Designing a minibinder for a bacterial oxidized purine nucleoside triphosphate hydrolase

This site poses a mixed chemical problem. On the target, a bacterial oxidized purine nucleoside triphosphate hydrolase, backbone groups that need hydrogen-bond partners lie among aromatic, aliphatic and charged side chains. A 73-residue minibinder has to cover the nonpolar surfaces without stranding the polar groups, using its helices and a short C-terminal strand.

Target sequence: MLLIEKKRGLGQGKVNGPGGRIEPGETAEQAAIRETQEEVGITPTGVEWAGELSFQFRDGYALHCAVYRASGWHGELIETDEAKPFWMGTGEIPYERMWADDSYWLPKLLAGEKFRGWFEFDGDRMEWSKMEKA

Starting binder sequence: MLLREALESGDEELRRLAFRLSDIVFRSEDAEEAFAEFMAYYDSLGTDISEEVARELLREYGRLFRDRRSRLQ

Backbone model:
Amino acid sequence: MLLIEKKRGLGQGKVNGPGGRIEPGETAEQAAIRETQEEVGITPTGVEWAGELSFQFRDGYALHCAVYRASGWHGELIETDEAKPFWMGTGEIPYERMWADDSYWLPKLLAGEKFRGWFEFDGDRMEWSKMEKA
Amino acid sequence: MLLREALESGDEELRRLAFRLSDIVFRSEDAEEAFAEFMAYYDSLGTDISEEVARELLREYGRLFRDRRSRLQ
């Protein structure tokens, strides 16, 4: 599994997959591919929608995230100003370095199960979650 | 929060509304279009759930359109 250590922005200092904001005129799939290219230099292939996540924070911030899974890629990984990429065994995912929601949906993604998740956070602390099969 | 309450409600129709709104929001790139689609669905149900409750759910989900993201795994 490809992961990144975030150098900038939301979740700086944490581990996630590549991603970012969807730009005007762009589909969610196009954004996932573009952000992967920009952050770590590879072009993912075999891209398939895997699920969706909704986040609400106590301070009133909210965001929606479409999640995609890639079966392959081409190009070579590079470290950028935004991200340091690394490979991790699926049995060794460092959940303690990630947002707390990841342990709720990453196992489903790895099993090929599509999902919808809702999460409430107070800063970095997850206060409520709900998962549904999509 | 109203969204959390709706998703965990014992009222099947309220849960159905919350899940359908979520589904519409997740598929849509345009907030106004998503909200119109949801209100059409709500109207089609003939439910006892008030329009006020339906619009409160819309307000909760409207915040999600302010920051839309995509991730790859």

Every structure and binding effect described here is a computational prediction, not a measurement. Each round mutates the reference, the best design so far, and is compared with it.

1. What does L64F do in the binder's fourth helix? The leucine rests against target S54, A62 and L63. Predicted binding is improved, and this design becomes the reference. Phenylalanine keeps those neighbors and adds target Q56 and H64, probably because a broad ring covers more of these strands.

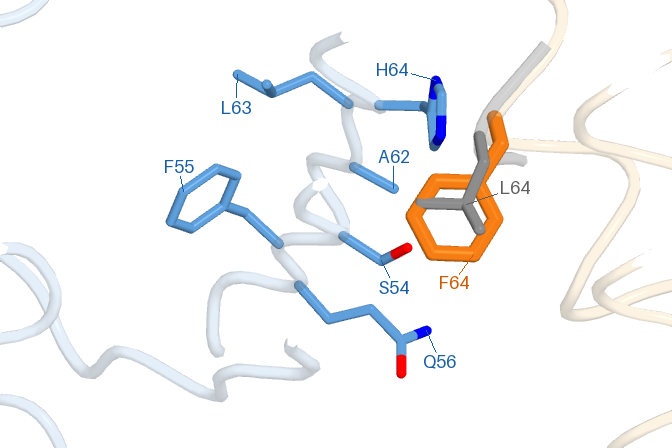
L64F beside target S54, Q56, A62, L63 and H64, with the old side chain gray, the new one orange and target residues blue. Each close-up shows one of several predicted models, with close polar atoms joined by dashes; the discussion ignores those that don't recur across predictions.

2. What happens when D67Q, R68Y, R71W and Q73M are made together? Binder D67 and R71 form salt bridges with target R21 and D102, Q73 lies against W105, L106 and L109, and all four make backbone hydrogen bonds to the target. Predicted binding is reduced, and the complex cannot be modelled reliably. Losing the charge pairs or crowding the strand could be responsible, but no single mutation can be blamed.

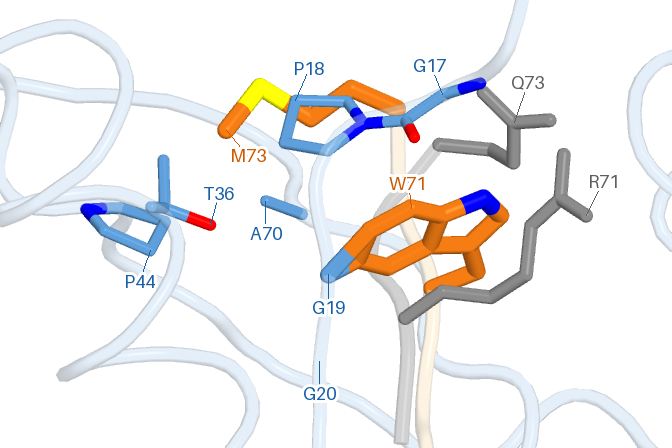
R71W and Q73M with target G17, P18, G19, G20, T36, P44 and A70.

3. How does D67N fare, just before the binder's strand? The aspartate pairs with target R21, hydrogen-bonds to Y61 and touches L63. Predicted binding is essentially unchanged, so D67 stays. Asparagine hydrogen-bonds to target R21 and the backbone of A62, suggesting that a neutral polar group of similar shape can stand in for the charge.

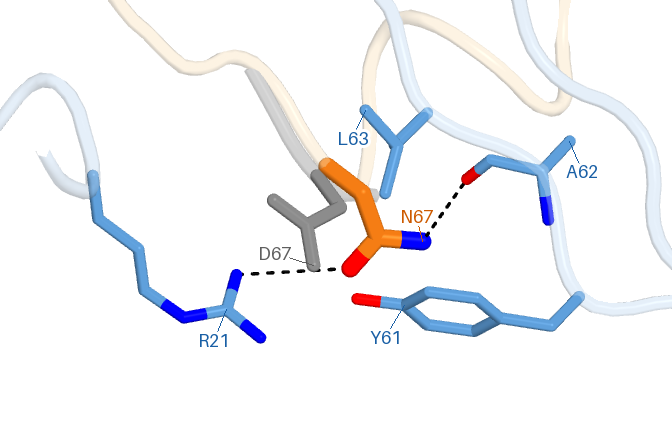
D67N with target R21, Y61, A62 and L63.

4. What comes of combining F19Y and S70A? Binder F19, in the second helix, contacts target W118, K130 and E132. S70, in the strand, sits among target I22, A28 and A32 and hydrogen-bonds to the A28 backbone. The pair improves predicted binding and is carried forward. Tyrosine adds a hydrogen bond to E132, while alanine gives up serine's side-chain bond but keeps its nonpolar neighbors. Either change could account for the gain.

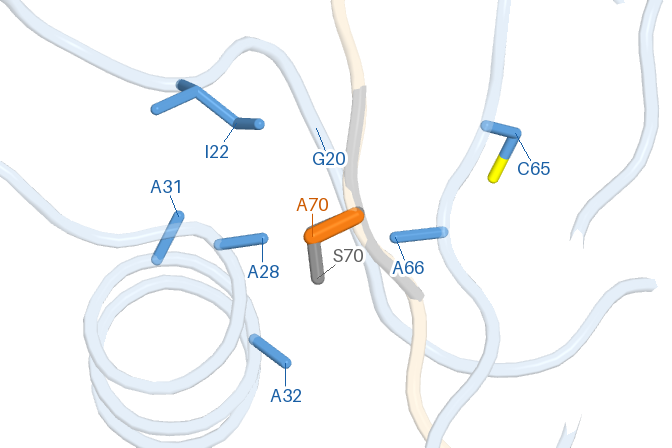
S70A with target G20, I22, A28, A31 and A32.

5. What is the effect of L7V in the binder's first helix? The leucine lies against target W118 and W128. With valine, predicted binding is reduced. It touches W128 and K130 but leaves W118, and binder E8 loses its salt bridge to K130. Valine may be too short to span the two tryptophans.

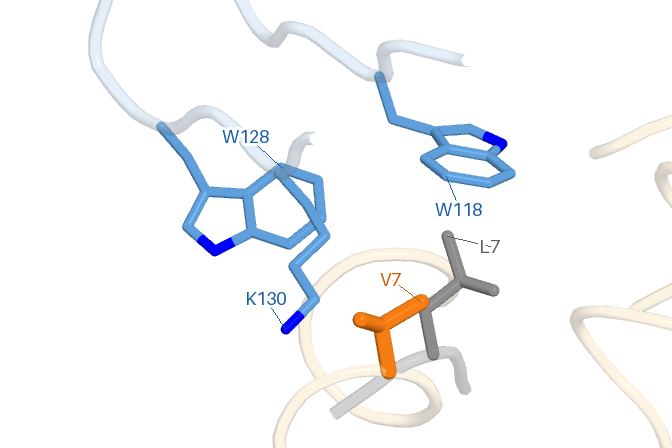
L7V with target W118, W128 and K130.

6. Does the hydroxyl added by F64Y matter? The binder's phenylalanine covers target S54 to Q56 and A62 to H64. Predicted binding comes out about the same, and F64 is retained. Tyrosine keeps most of this patch, apart from F55 and Q56, and makes no new hydrogen bond. The ring seems to be the useful part.

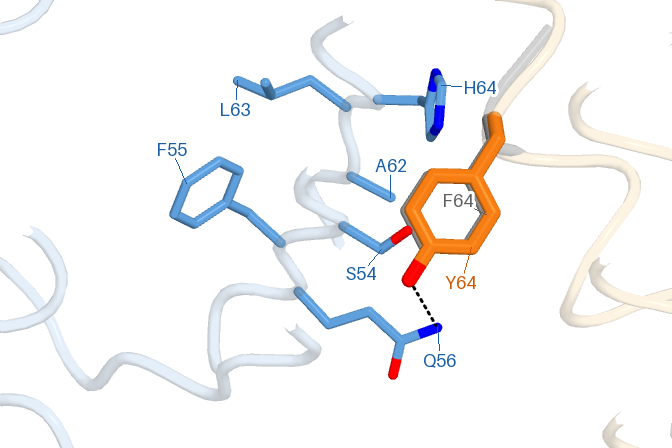
F64Y with target S54, F55, Q56, A62, L63 and H64.

7. How does the binder's strand respond to R68N? The arginine's only steady contact is a backbone hydrogen bond with target I22. The mutation reduces predicted binding. Asparagine keeps that bond and adds one to target H64, so the contacts do not explain the loss.

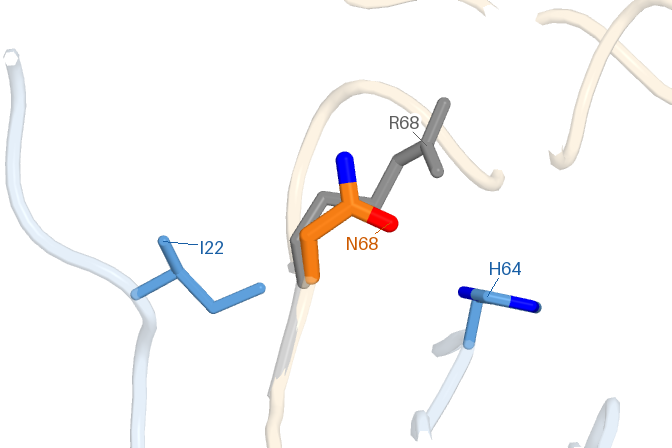
R68N with target I22 and H64.

8. What about R68Y at the same position? Again the starting point is an arginine bonded to target I22 through its backbone. Predicted binding is greatly reduced, and the binder has no dependable placement. Since both replacements do worse, arginine's charge or flexibility may matter. This mutation could also have been enough to cause the loss in round 2.

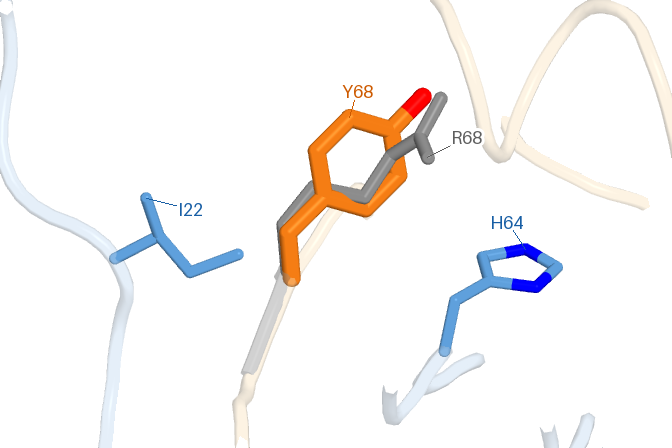
R68Y with target I22 and H64.

9. What follows from S22L, F26L, F64H and A70R together? In the binder's second helix, S22 hydrogen-bonds to target W118, and F26 touches E52, S54 and H64. Binder F64 covers the patch around target L63, and binder A70 faces I22, A28 and A32. A large reduction in predicted binding follows, with no trustworthy model of the complex. A long, charged arginine among those nonpolar residues is a plausible cause, but the other mutations may contribute.

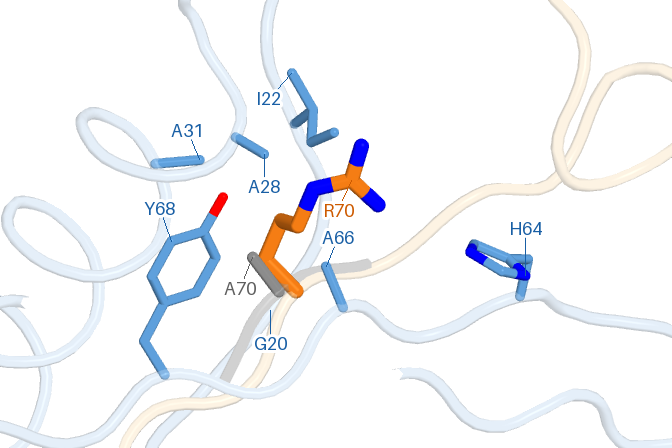
A70R with target G20, I22, A28, A31, H64, A66 and Y68.

10. How does A70V alone compare? The binder's alanine points toward target I22, A28 and A32 while its backbone bonds to G20. Here predicted binding is improved, and V70 joins the reference. Valine preserves these contacts and reaches target A31. It probably fills the small nonpolar pocket more completely, and its branched side chain is well suited to strands.

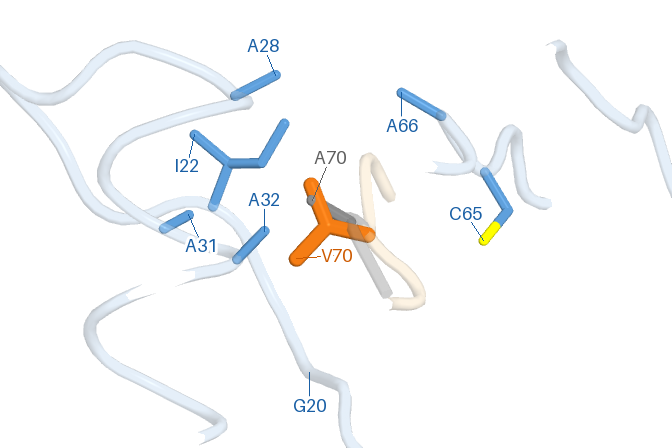
A70V with target G20, I22, A28, A31 and A32.

11. What does Q73K do at the binder's C-terminus? The glutamine touches target W105, L106 and L109, with backbone bonds to target Y68 and A70. The result is reduced predicted binding. Lysine keeps those contacts and adds target M1 and G17, but forms no salt bridge. An unpaired charge in such nonpolar surroundings may cost more than the extra contact returns.

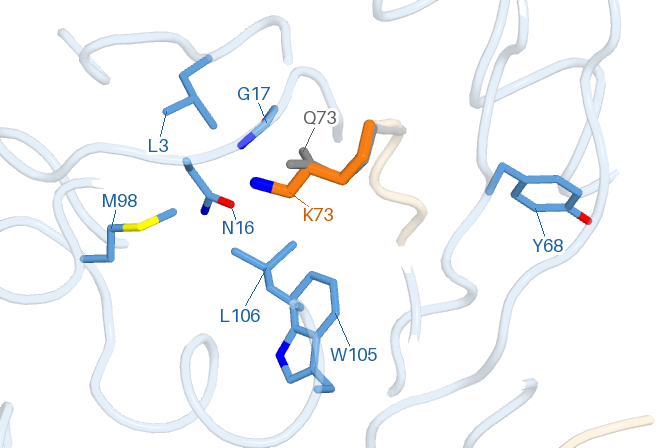
Q73K with target L3, N16, G17, Y68, M98, W105 and L106.

12. What is the result of E60A in the binder's fourth helix? The glutamate hydrogen-bonds to target Q56. Predicted binding is improved, and the mutation is kept. Alanine only grazes Q56, which now hydrogen-bonds to the backbone of binder M1 and L3, while binder L2 comes against target E120. Removing the glutamate may free Q56 to hold the binder's N-terminus.

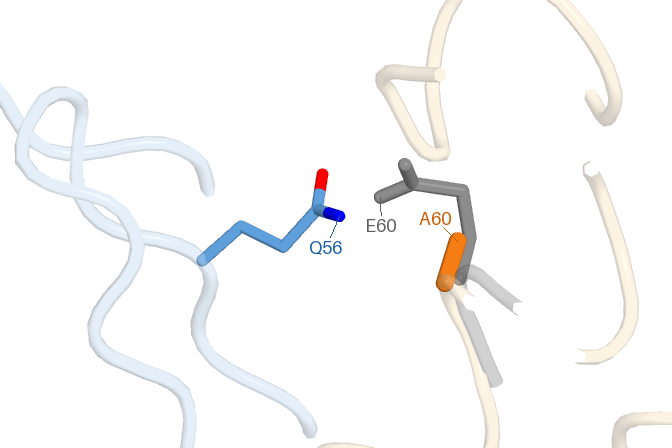
E60A with target Q56.

13. How do L7F and L58F work out together? Binder L7 touches target W118 and W128, whereas L58, in the fourth helix, has no lasting target contact. The combination leaves predicted binding reduced. F7 keeps both tryptophans and adds K130, binder E8 loses its salt bridge to K130, and F58 stays clear of the target. The cost could lie at the interface or within the binder's own fold.

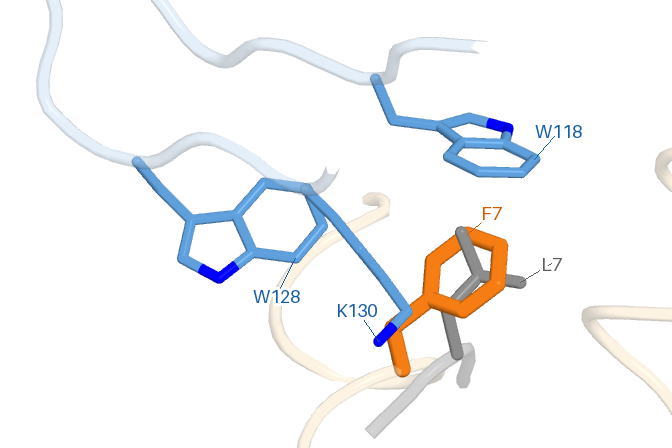
L7F with target W118, W128 and K130.

14. What happens with L2T in the binder's N-terminal loop? The leucine leans on target E120. Predicted binding is sharply reduced. Threonine leaves E120 and only brushes Q56, and the hydrogen bonds from binder M1, R63 and R71 to target Q56, G60 and N16 are lost. In this reference, threonine apparently finds no partner to replace leucine's contact.

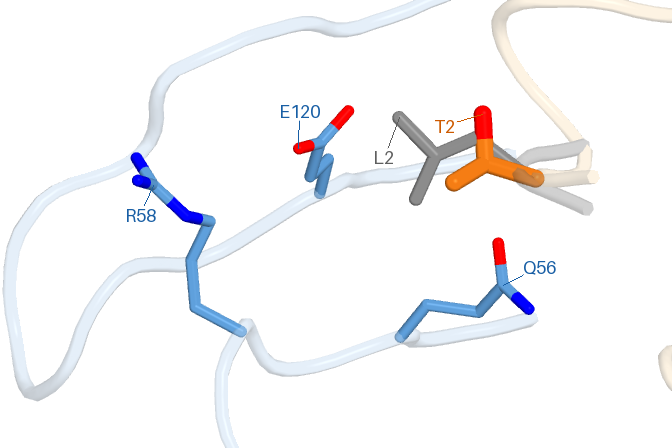
L2T with target Q56, R58 and E120.

15. How does L7W fare? The binder's leucine again starts against target W118 and W128. This mutation greatly reduces predicted binding. Tryptophan touches both and K130, but the E8 salt bridge goes, as do the contacts of binder M1 with Q56 and binder L2 with E120. So large a ring may displace the N-terminus.

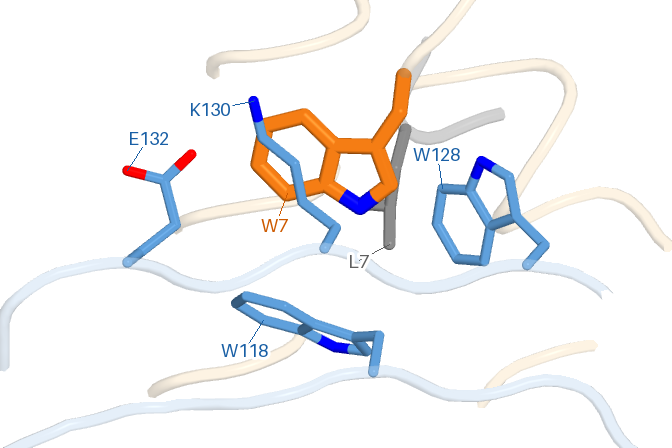
L7W with target W118, W128, K130 and E132.

16. What do L2T, L7F, L45E and Y61F do as a group? Binder L2 touches target E120, and L7 touches W118 and W128. Binder L45, in the third helix, makes no regular target contact, and binder Y61, in the fourth, just skims W118. Together they improve predicted binding, and all four enter the reference. T2 now hydrogen-bonds to E120, F7 adds K130, and binder L3 gains a backbone bond to E120 and contact with W128. E45 and F61 have no steady target partners, and the E8 salt bridge is again lost. Because L2T and L7F appeared in poorer designs earlier, their effects seem to depend on the surrounding sequence, and no one mutation earns the credit.

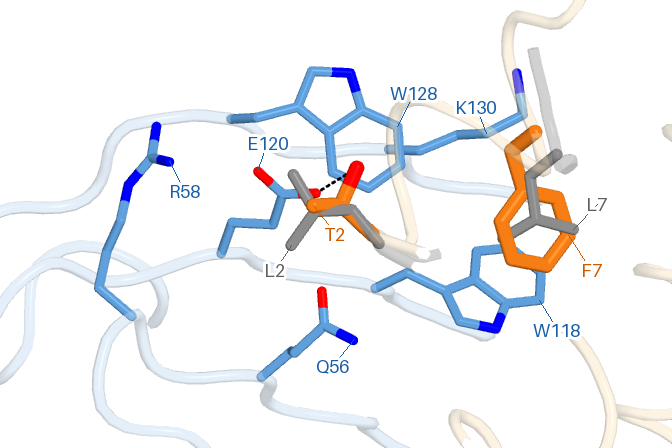
L7F and L2T with target Q56, R58, W118, E120, W128 and K130.

17. What is the outcome of L3Y with L72D? Binder L3, in the first helix, lies against target Q56 and W128, and L72, in the strand, sits among target A32, P44, V47 and A70. Predicted binding is much reduced. Tyrosine spreads onto S54, F55 and W118, while binder Y19 and S22 lose contacts with W118. Aspartate hydrogen-bonds to T36 but leaves V47 and A70. Crowding by the ring, a charge in a nonpolar pocket, or both may be responsible.

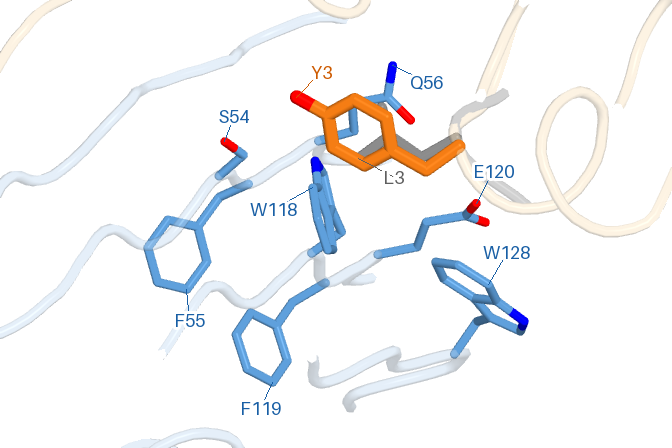
L3Y with target S54, F55, Q56, W118, E120 and W128.

The best design overall comes from round 16. It carries L2T, L7F, F19Y, L45E, E60A, Y61F, L64F and S70V. Its predicted binding is greatly improved over the start, and its interface is modelled with confidence.

Final binder sequence: MTLREAFESGDEELRRLAYRLSDIVFRSEDAEEAFAEFMAYYDSEGTDISEEVARELLRAFGRFFRDRRVRLQ

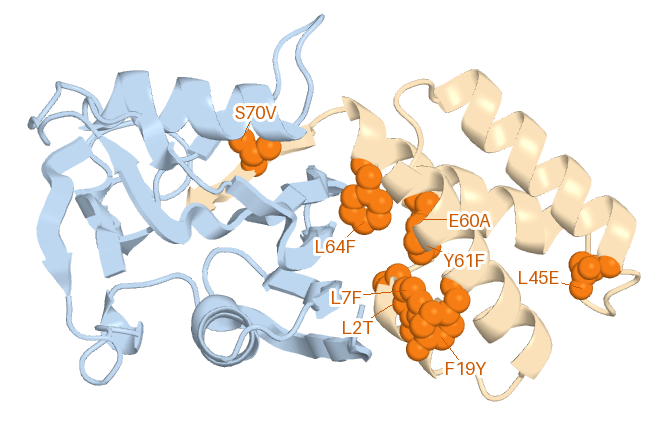
The whole final complex, with the target pale blue, the binder pale orange and side chains that differ from the start as orange spheres.

What does this target want from a binder? The predictions favor a C-terminal strand whose backbone bonds to target P18, G20 and I22 on one side and H64, A66 and Y68 on the other. Along it, they favor arginine at binder position 68, valine in the small pocket at 70 and glutamine over lysine at 73. The best design also keeps R71 paired with target D102 and L72 in its nonpolar pocket, though neither is tested alone. Position 67 accepts aspartate or asparagine.

On the helices, the predictions favor phenylalanine or tyrosine at binder position 64, and alanine at 60, which leaves target Q56 available to the N-terminal backbone. Target W118 and W128 are covered by binder positions 3, 4, 7, 8, 19 and 22, with Y19 also bonding to E132. Position 7 suits leucine, while F7 and T2 are favored only in the combination with E45 and F61. The models argue against valine or tryptophan at 7, asparagine or tyrosine at 68 and, more tentatively, charges in the strand's nonpolar pockets.